# Editing a minibinder against a Sphingomonas TIGR02466 family protein

The starting design was a 73-residue minibinder, built from two helices and two strands, and its target was a TIGR02466 family protein from Sphingomonas. The structures and binding outcomes described here were all computed, and none was measured.

Target sequence: MLDRGGAAAAKLADLATKAAVRLSTFEGRDAKALDWTVKMWANISPPGALNMSHAHPGVLWAAVYYVDMGGASAEDGGELFFEDPRFPVPLMRMPGFRMLGIDGQPQVHERRWPTRAGDLVLFPAWLRHGVRPHGGSRDRISVAMNIDVRG

Starting design: LFNKRELNDELNEILGDPNRHVRVIIRIIAHDRDEDGNPTILIVLIIHIYEEGEAEEVEAEEAKFEAEEALLQ

Structure prediction before any mutation:
């Protein structure tokens, strides 16, 4: 576990930002020279809490670090989920219809990640996501980050 | 430009803790090809920070997604 306090938070921000930079380009070049910034805050989620699907379109990247899972195991619900950005367009026309991906499998409208303590999850801020109901008996603790560029 | 192994190494250096390690797992959210046949993929990155004694569990979790990571090739 990372220590609570400024040094641990700074380390989390450094990890998330490094990954964001490696996954970014600007004008056809790497993005490391940009002036990266991080806003960070804690979330406390009591048993049964959820987050409806949403996005953070005003910044470039979002990240969440899971500190304590509130007694939930990886399979006890509370999954972070991401929506296919093309959803709901195909379902609006014909709810049971599915297009196949290049791997030959039906495209799904969401993907889930069973969150666990120690996960730092990084994703584009425009990507719609939510959290399924927390199935643990204690508060789940996470640290959220918005990662952006000044200027 | 993306090299998962290089990213792992860089993140472990930033972490700088002899008792904890970083393992990167890539989760593919959407996968398609553009009109020229080049892959266009949308990913979410899982940066798992774990205690040294947890390595087997972490490796098992990563293996679940190896097929998805192969699509990046």
């Amino acid at each position: 576990m990372l220590d609570r306090g400024g040094a641990a938070a700074a380390k989390l921000a450094d990890l998330a930002t490094k990954a964001a930079v490696r996954l970014s380009t600007f004008e056809g070049r790497d993005a490391k020279a940009l002036d990266w910034t991080v806003k960070m805050w804690a979330n406390i989620s009591p048993p049964g809490a959820l987050n409806m699907s949403h996005a953070h379109p005003g910044v470039l990247w979002a990240a969440v670090y899971y500190v304590d899972m509130g007694g939930a195991s990886a399979e006890d619900g509370g999954e972070l989920f991401f929506e296919d950005p093309r959803f709901p367009v195909p379902l609006m026309r014909m709810p049971g219809f599915r297009m196949l991906g290049i791997d030959g499998q039906p495209q799904v409208h969401e993907r889930r990640w069973p969150t666990r303590a120690g996960d730092l999850v990084l994703f584009p801020a425009w990507l719609r996501h939510g959290v399924r109901p927390h199935g643990g008996s204690r508060d789940r603790i996470s640290v959220a980050m918005n990662i952006d560029v000044r200027g | 430009l993306f090299n998962k192994r290089e990213l792992n190494d860089e993140l472990n250096e930033i972490l700088g803790d002899p008792n904890r390690h970083v393992r990167v797992i890539i989760r593919i959210i959407a996968h398609d090809r553009d009109e020229d046949g080049n892959p266009t993929i949308l990913i979410v990155l899982i940066i798992h920070i774990y205690e040294e004694g947890e390595a087997e569990e972490v490796e098992a979790e990563e293996a679940k997604f190896e097929a998805e990571e192969a699509l990046l090739q």

The binder's first helix lay along the target helix running from Lys11 to Leu23. Its second strand paired, backbone to backbone, with the target's Gly118, Leu120 and Leu122, extending the target's sheet. Side chains from both binder strands covered the target's Phe82, Arg111 and Trp113, while the second helix reached the target's Trp113 and Arg116.

Each trial made two edits to the binder and was compared with the parent, the best design up to that point.

## Trial 1

Changing phenylalanine 2 to leucine and isoleucine 14 to glycine reduced predicted binding. In the parent, Phe2 in the N-terminal loop rested against the target's Leu23, and Ile14 in the first helix touched the target's Asp14, Leu15 and Lys18. The variant could not be placed reliably. Glycine removes a side chain and tends to loosen helices, though either edit may have contributed.

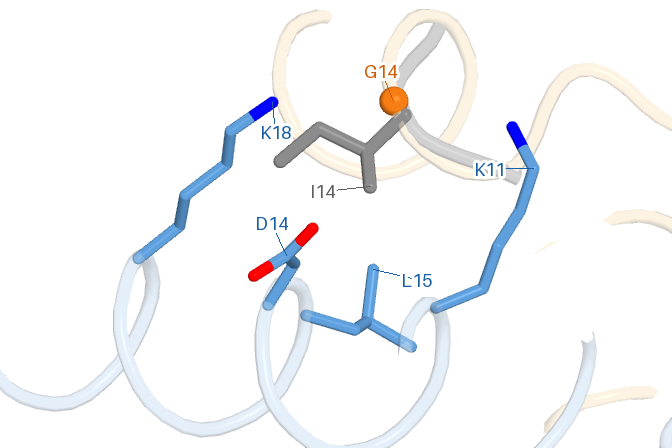
Isoleucine 14 to glycine, with the old residue in gray, the new in orange, and the target's Lys11, Asp14, Leu15 and Lys18 in blue. In every panel, a dashed line is a polar contact in that particular model; a bond that most other predictions lack is treated as absent in the text.

## Trial 2

Leucine 7 to histidine, with glutamate 57 to tyrosine, was strongly disfavored by the calculation. Leu7, in the first helix, had lain against the target's Ala19 and Arg22, whereas Glu57, in the second, had no consistent partner. The new binding geometry was uncertain, but a polar ring at a hydrophobic helix contact seemed the likelier cause.

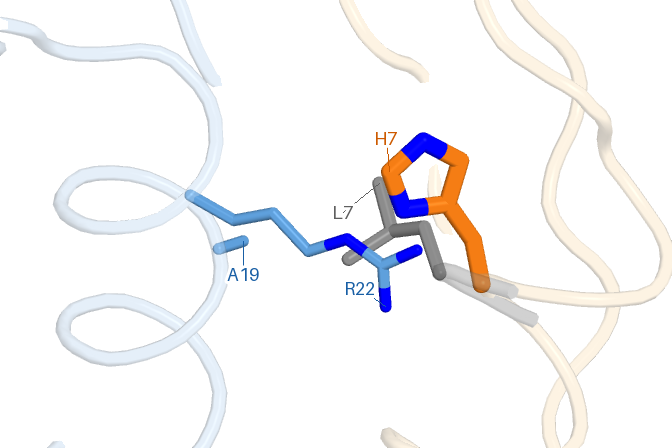
Leucine 7 to histidine, with the target's Ala19 and Arg22.

## Trial 3

Arginine 33 to glutamate and glutamate 51 to glutamine were together predicted to be neutral. Position 33, in the first strand, gave up its contact with the target's Ile102, and position 51, in the second, engaged the target in neither form. The Ile102 contact was apparently dispensable. The parent was kept.

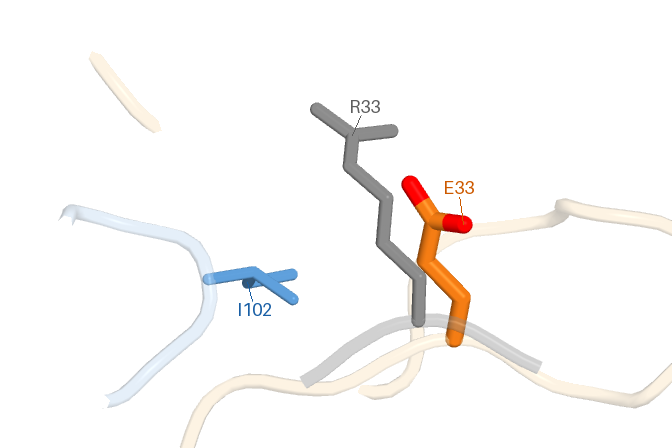
Arginine 33 to glutamate, with the target's Ile102.

## Trial 4

The combination of phenylalanine 2 to leucine and isoleucine 28 to aspartate was inferior by the score. Ile28, in the first strand, had hydrogen-bonded through its backbone to the target's Arg111. Aspartate retains those atoms but is a poor strand former, and leucine offers the target's Leu23 less surface than phenylalanine. With no dependable model of the complex, both explanations remained open.

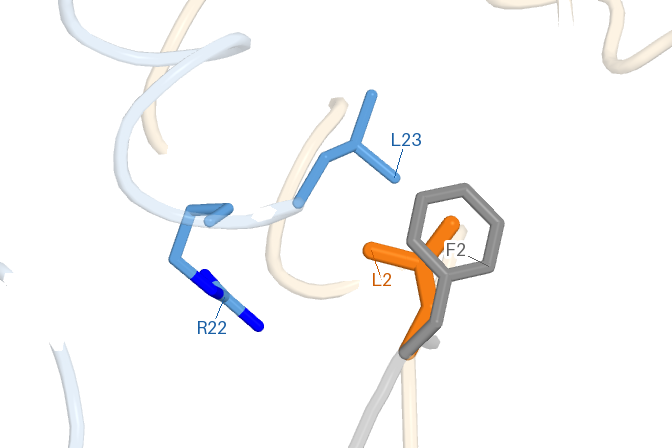
Phenylalanine 2 to leucine, with the target's Arg22 and Leu23.

## Trial 5

Glutamate 6 to glutamine, plus glutamate 10 to phenylalanine, was predicted to be deleterious. These first-helix glutamates had formed salt bridges, Glu6 with the target's Arg22 and Glu10 with its Lys18 and Arg22. The variant's placement was unresolved, but neutral side chains cannot form such bridges, which suggested that this basic patch prefers acidic partners.

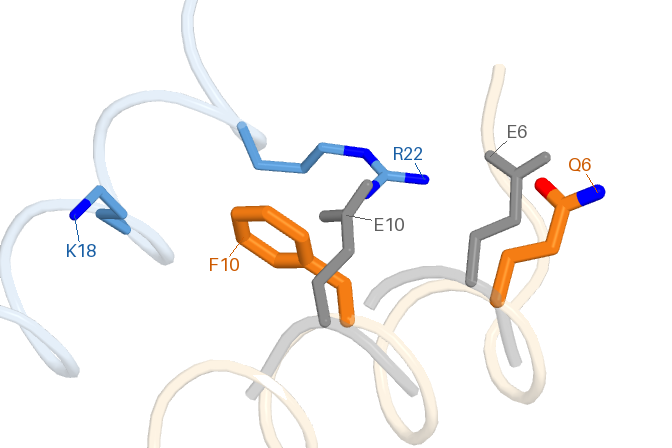
Glutamate 6 to glutamine and glutamate 10 to phenylalanine, with the target's Lys18 and Arg22.

## Trial 6

The calculation disfavored phenylalanine 2 to tyrosine together with phenylalanine 65 to arginine. Phe65, in the second helix, had leaned against the target's Trp113. Arginine would put a positive charge near an already basic surface, while tyrosine would add a hydroxyl near the target's Leu23. Neither possibility could be checked, because the docking was uncertain.

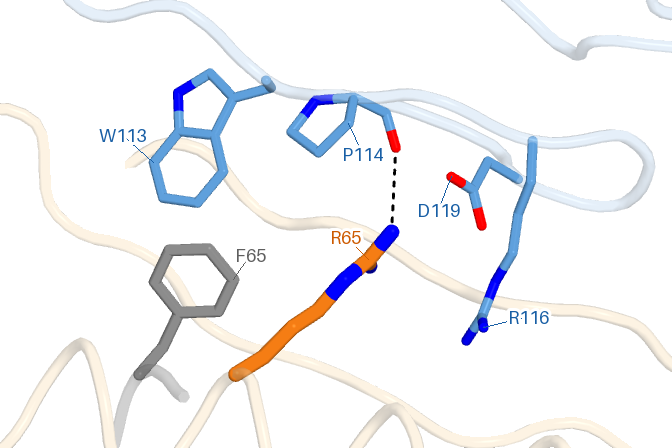
Phenylalanine 65 to arginine, with the target's Trp113, Pro114, Arg116 and Asp119.

## Trial 7

With isoleucine 46 to alanine and isoleucine 47 to tryptophan, predicted binding was greatly reduced. Both sat in the pairing strand, Ile46 against the target's Trp113, Asp119 and Val121, and Ile47 against its Leu120, with a backbone hydrogen bond as well. No reliable complex emerged. Alanine may have left a cavity on one face of the sheet while tryptophan crowded the other.

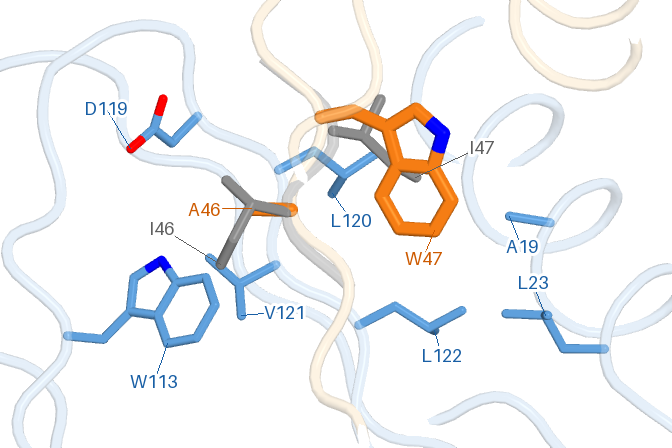
Isoleucine 46 to alanine and isoleucine 47 to tryptophan, with target residues including Leu23, Trp113, Leu120 and Val121.

## Trial 8

Leucine 11 to arginine, alongside isoleucine 14 to valine, was predicted to be severely damaging. The binder's Leu11 had nestled against the target's Leu15 and Lys18. Although the variant had no trustworthy position, arginine would plausibly bury a charge beside that lysine, and valine would shorten the neighboring helix contact.

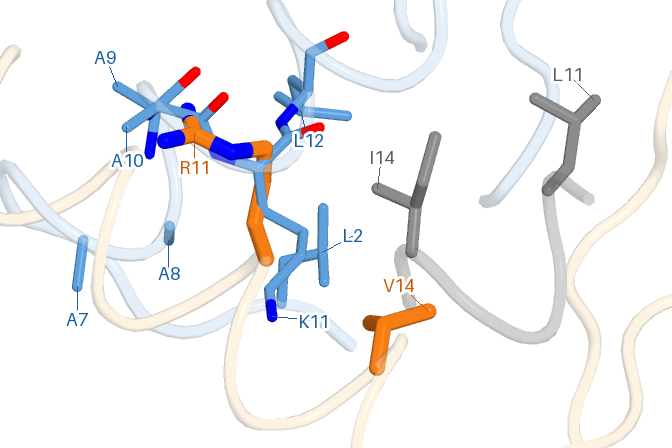
Leucine 11 to arginine and isoleucine 14 to valine, overlaid on the parent's pose, with target residues including Ala8, Lys11 and Leu12.

## Trial 9

Leucine 45 to lysine and isoleucine 47 to glutamate gave a design far inferior by the score. Leu45 had touched the target's Leu23 and Leu122 and paired with the latter's backbone, much as Ile47 did with the target's Leu120. The binding mode became indeterminate, probably because charges are costly to bury among leucines.

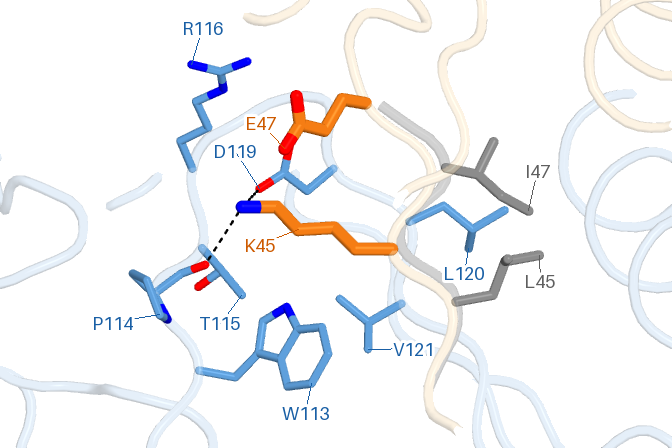
Leucine 45 to lysine and isoleucine 47 to glutamate, with target residues including Trp113, Asp119, Leu120 and Val121.

## Trial 10

Isoleucine 14 to leucine, with arginine 27 to leucine, was strongly favored by the calculation, and this variant became the parent. Arg27, in the first strand, had held its positive charge near the target's Arg111. Leu27 instead settled against the target's Phe82, Arg111 and Trp113. Exchanging repulsion for hydrophobic burial was the most plausible source of the gain, although the edits were not separated.

Leu14 kept the backbone hydrogen bond to the target's Lys11 and the contacts with its Asp14 and Leu15, but no longer reached its Lys18. Elsewhere, the binder's His31 engaged the target's Gly101 and Ile102, and Leu71 met the target's Asp103. The binder's Glu10 let go of the target's Lys18, and the binder's Leu15 lost its hydrogen bond to the target's Lys11.

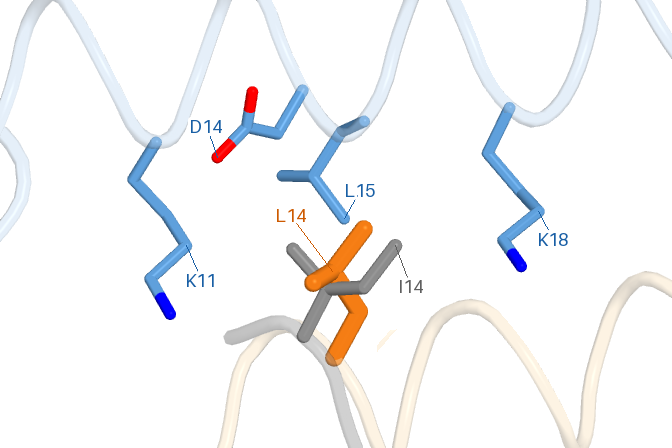
Isoleucine 14 to leucine, with the target's Lys11, Asp14, Leu15 and Lys18.

## Trial 11

Isoleucine 29 to histidine and valine 44 to glutamate were predicted to be highly deleterious as a pair. From adjacent strands, Ile29 had covered the target's Phe82, Arg111 and Leu127, and Val44 its Phe82 and Phe123. The variant could not be positioned with confidence. Presumably this aromatic patch offered polar groups little in return for shedding their water.

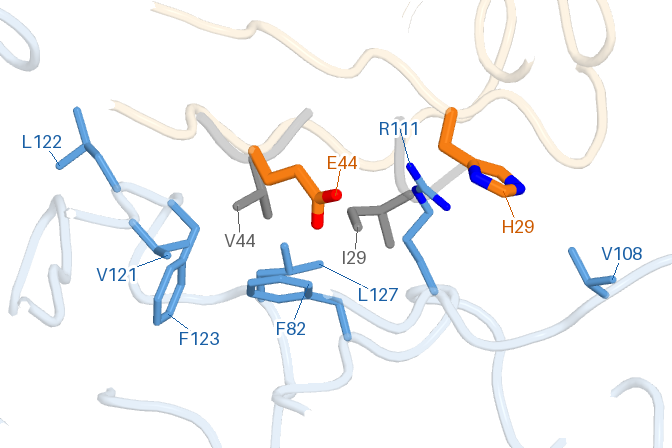
Isoleucine 29 to histidine and valine 44 to glutamate, with target residues including Phe82, Arg111, Phe123 and Leu127.

## Trial 12

Leucine 14 to isoleucine, combined with isoleucine 47 to glutamate, sharply reduced predicted binding. The geometry was again unreliable. Isoleucine at 14 had been compatible with a well-defined starting complex, so suspicion fell mainly on Glu47, which would set a charge against the target's Leu120.

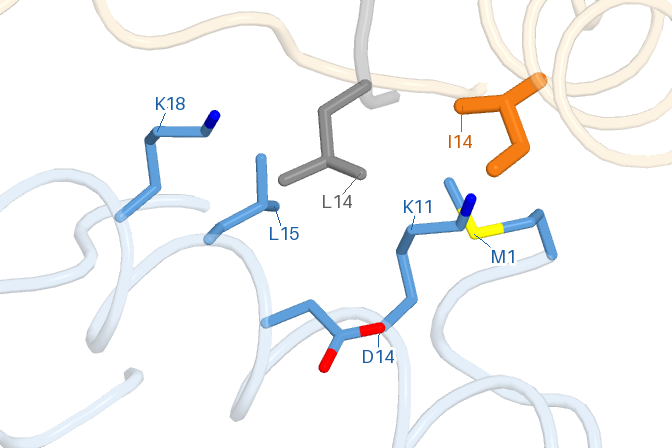
Leucine 14 to isoleucine, overlaid on the parent's pose, with the target's Met1, Lys11, Asp14, Leu15 and Lys18.

## Trial 13

Leucine 14 to methionine and leucine 15 to tyrosine were disfavored by the calculation. Met14 added a contact with the target's Lys18 but lost the backbone hydrogen bond to its Lys11. Tyr15 took over that bond and lay against the target's Lys11 and Leu15, which the leucine had only grazed. These contacts did not account for the decline.

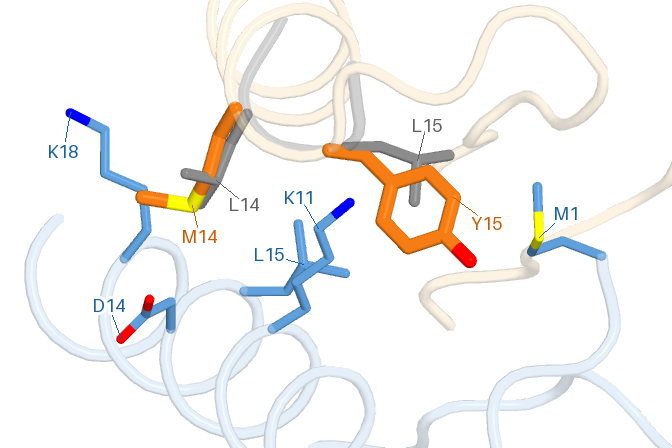
Leucine 14 to methionine and leucine 15 to tyrosine, with the target's Met1, Lys11, Asp14, Leu15 and Lys18.

## Trial 14

Isoleucine 26 to valine, with histidine 48 to arginine, improved predicted binding, and both edits were carried forward. Position 26, in the first strand, had no regular target contact before or after. In the pairing strand, His48 had hydrogen-bonded to the target's Arg116 and Asp119, and Arg48 made a salt bridge to Asp119. That bridge may have outweighed the nearby positive charge of Arg116, whose binder partner switched from Glu61 to Glu54. The binder's Ile46 also gained contact with the target's Asp119, and Leu72 with its Ile102.

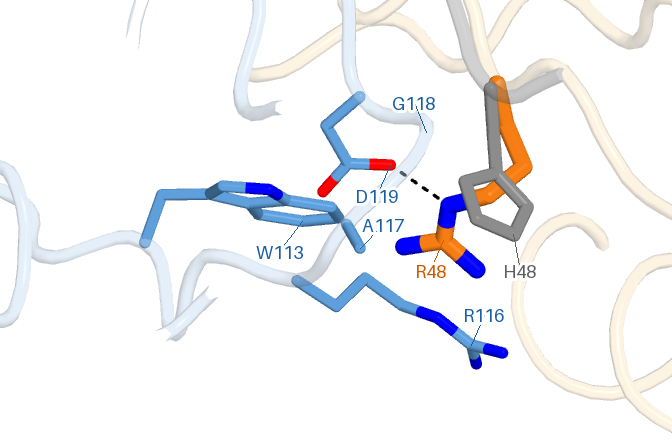
Histidine 48 to arginine, with target residues including Arg116, Gly118 and Asp119.

## Trial 15

Phenylalanine 2 to histidine, plus isoleucine 46 to alanine, was predicted to be damaging. His2 did not hold the target's Leu23, and Ala46 kept the target's Trp113 but fell short of its Asp119 and Val121. A new hydrogen bond from the binder's Arg48 to the backbone of the target's Pro114 apparently could not make up for the lost packing.

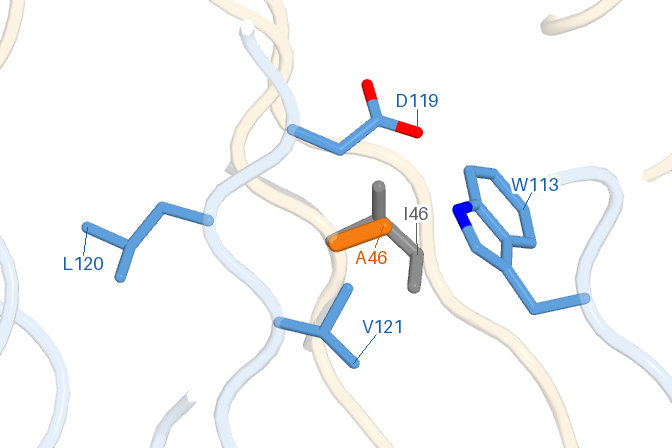
Isoleucine 46 to alanine, with the target's Trp113, Asp119, Leu120 and Val121.

## Trial 16

Isoleucine 41 to leucine and glutamate 62 to alanine produced a design superior by the score, which became the parent. Neither position, in the second strand and second helix respectively, made lasting contact with the target before or after. An effect on the binder's own fold was possible, but the interface offered no explanation.

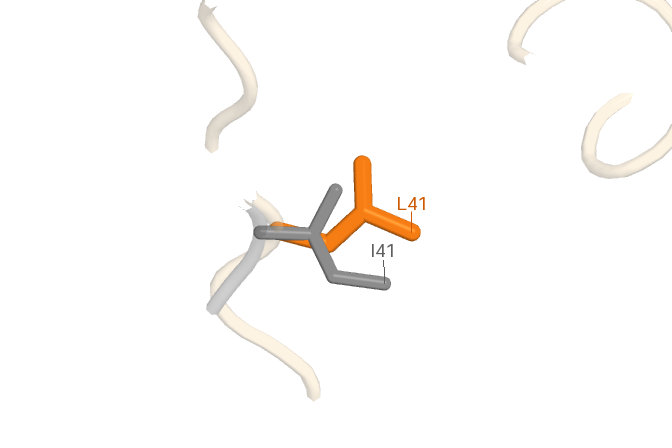
Isoleucine 41 to leucine, with no target residue near enough to be drawn.

## Trial 17

The calculation strongly disfavored isoleucine 29 to asparagine together with isoleucine 47 to lysine. Asn29 relinquished the target's Phe82 and Arg111. Lys47 lost both the side-chain contact and the backbone pairing with the target's Leu120, merely brushing its Gly118 and Asp119. The binder's Leu27 also left the target's Phe82, and His31 no longer lay against its Ile102, suggesting that the disturbance spread across the sheet.

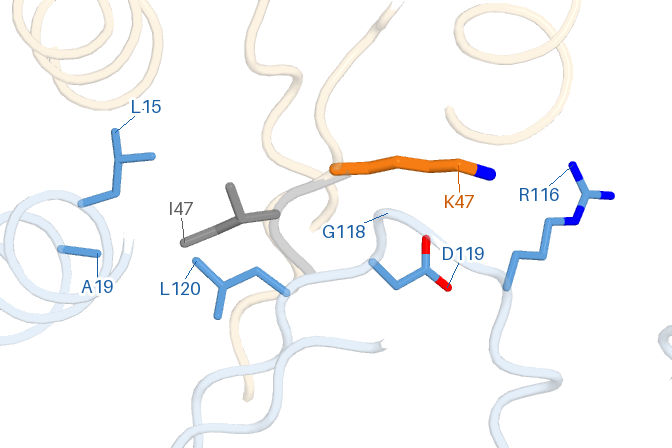
Isoleucine 47 to lysine, with target residues including Leu15, Ala19, Gly118, Asp119 and Leu120.

## Trial 18

Predicted binding was reduced by glutamate 6 to arginine with leucine 42 to lysine. Arg6 replaced a salt bridge to the target's Arg22 with an encounter between positive charges. Lys42, in the second strand, retained the target's Trp126 but lost its Pro85. Either change could have outweighed the contacts gained by the binder's Leu14 with the target's Lys18 and by Ile29 with its Leu127.

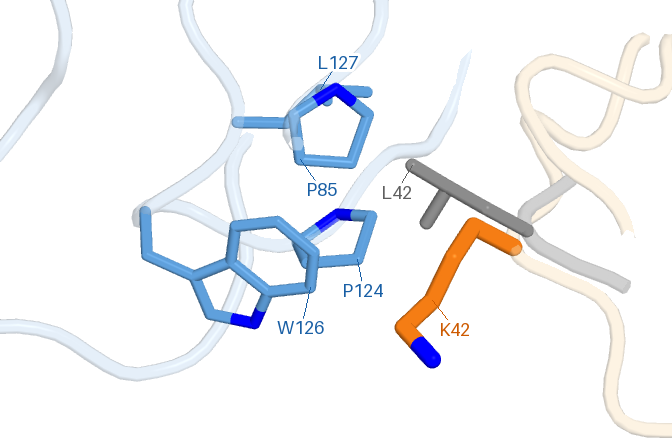
Leucine 42 to lysine, with the target's Pro85, Pro124, Trp126 and Leu127.

## The final design

The best design came from trial 16. It was far superior to the start by the score, with a confidently predicted interface, and carried isoleucine 14 to leucine, isoleucine 26 to valine, arginine 27 to leucine, isoleucine 41 to leucine, histidine 48 to arginine and glutamate 62 to alanine.

Final design: LFNKRELNDELNELLGDPNRHVRVIVLIIAHDRDEDGNPTLLIVLIIRIYEEGEAEEVEAEAAKFEAEEALLQ

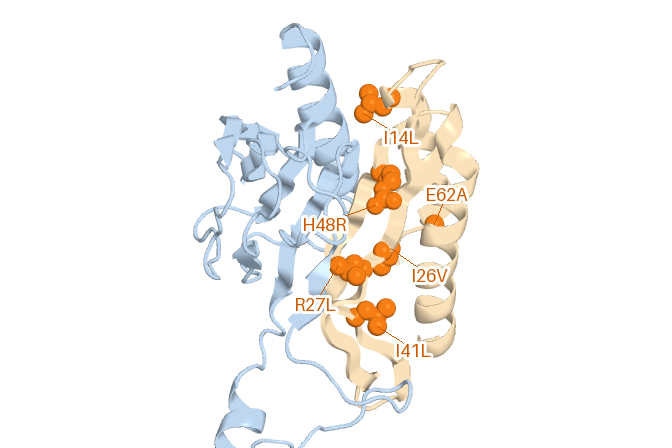
The final complex, with the target in pale blue, the binder in pale orange and side chains that differ from the start as orange spheres.

## What this target wants from a binder

Because edits came in pairs, preferences at single positions remained inferences. The predictions favored a binder strand paired with the target's Gly118, Leu120 and Leu122, with aliphatic side chains at binder positions 44 to 47. They also favored aliphatic residues at 27 and 29, over the target's Phe82, and were consistent with keeping the binder's Leu42 and Phe65 against the target's tryptophans. Along the target helix, the preferred binder residues were phenylalanine at 2 and leucines at 7, 11 and 14.

Around this core, the predictions favored complementary charges: binder glutamates at 6 and 10 for the target's Arg22, and arginine at 48 for its Asp119, with second-helix glutamates attending the target's Arg116.

The changes to avoid were polar or charged groups in the hydrophobic core, positive charge facing the target's Arg22 or Arg111, and truncation of the binder's Ile46. Every variant that replaced the binder's Phe2 was predicted to bind less well, and every one that replaced its Ile47 much less well.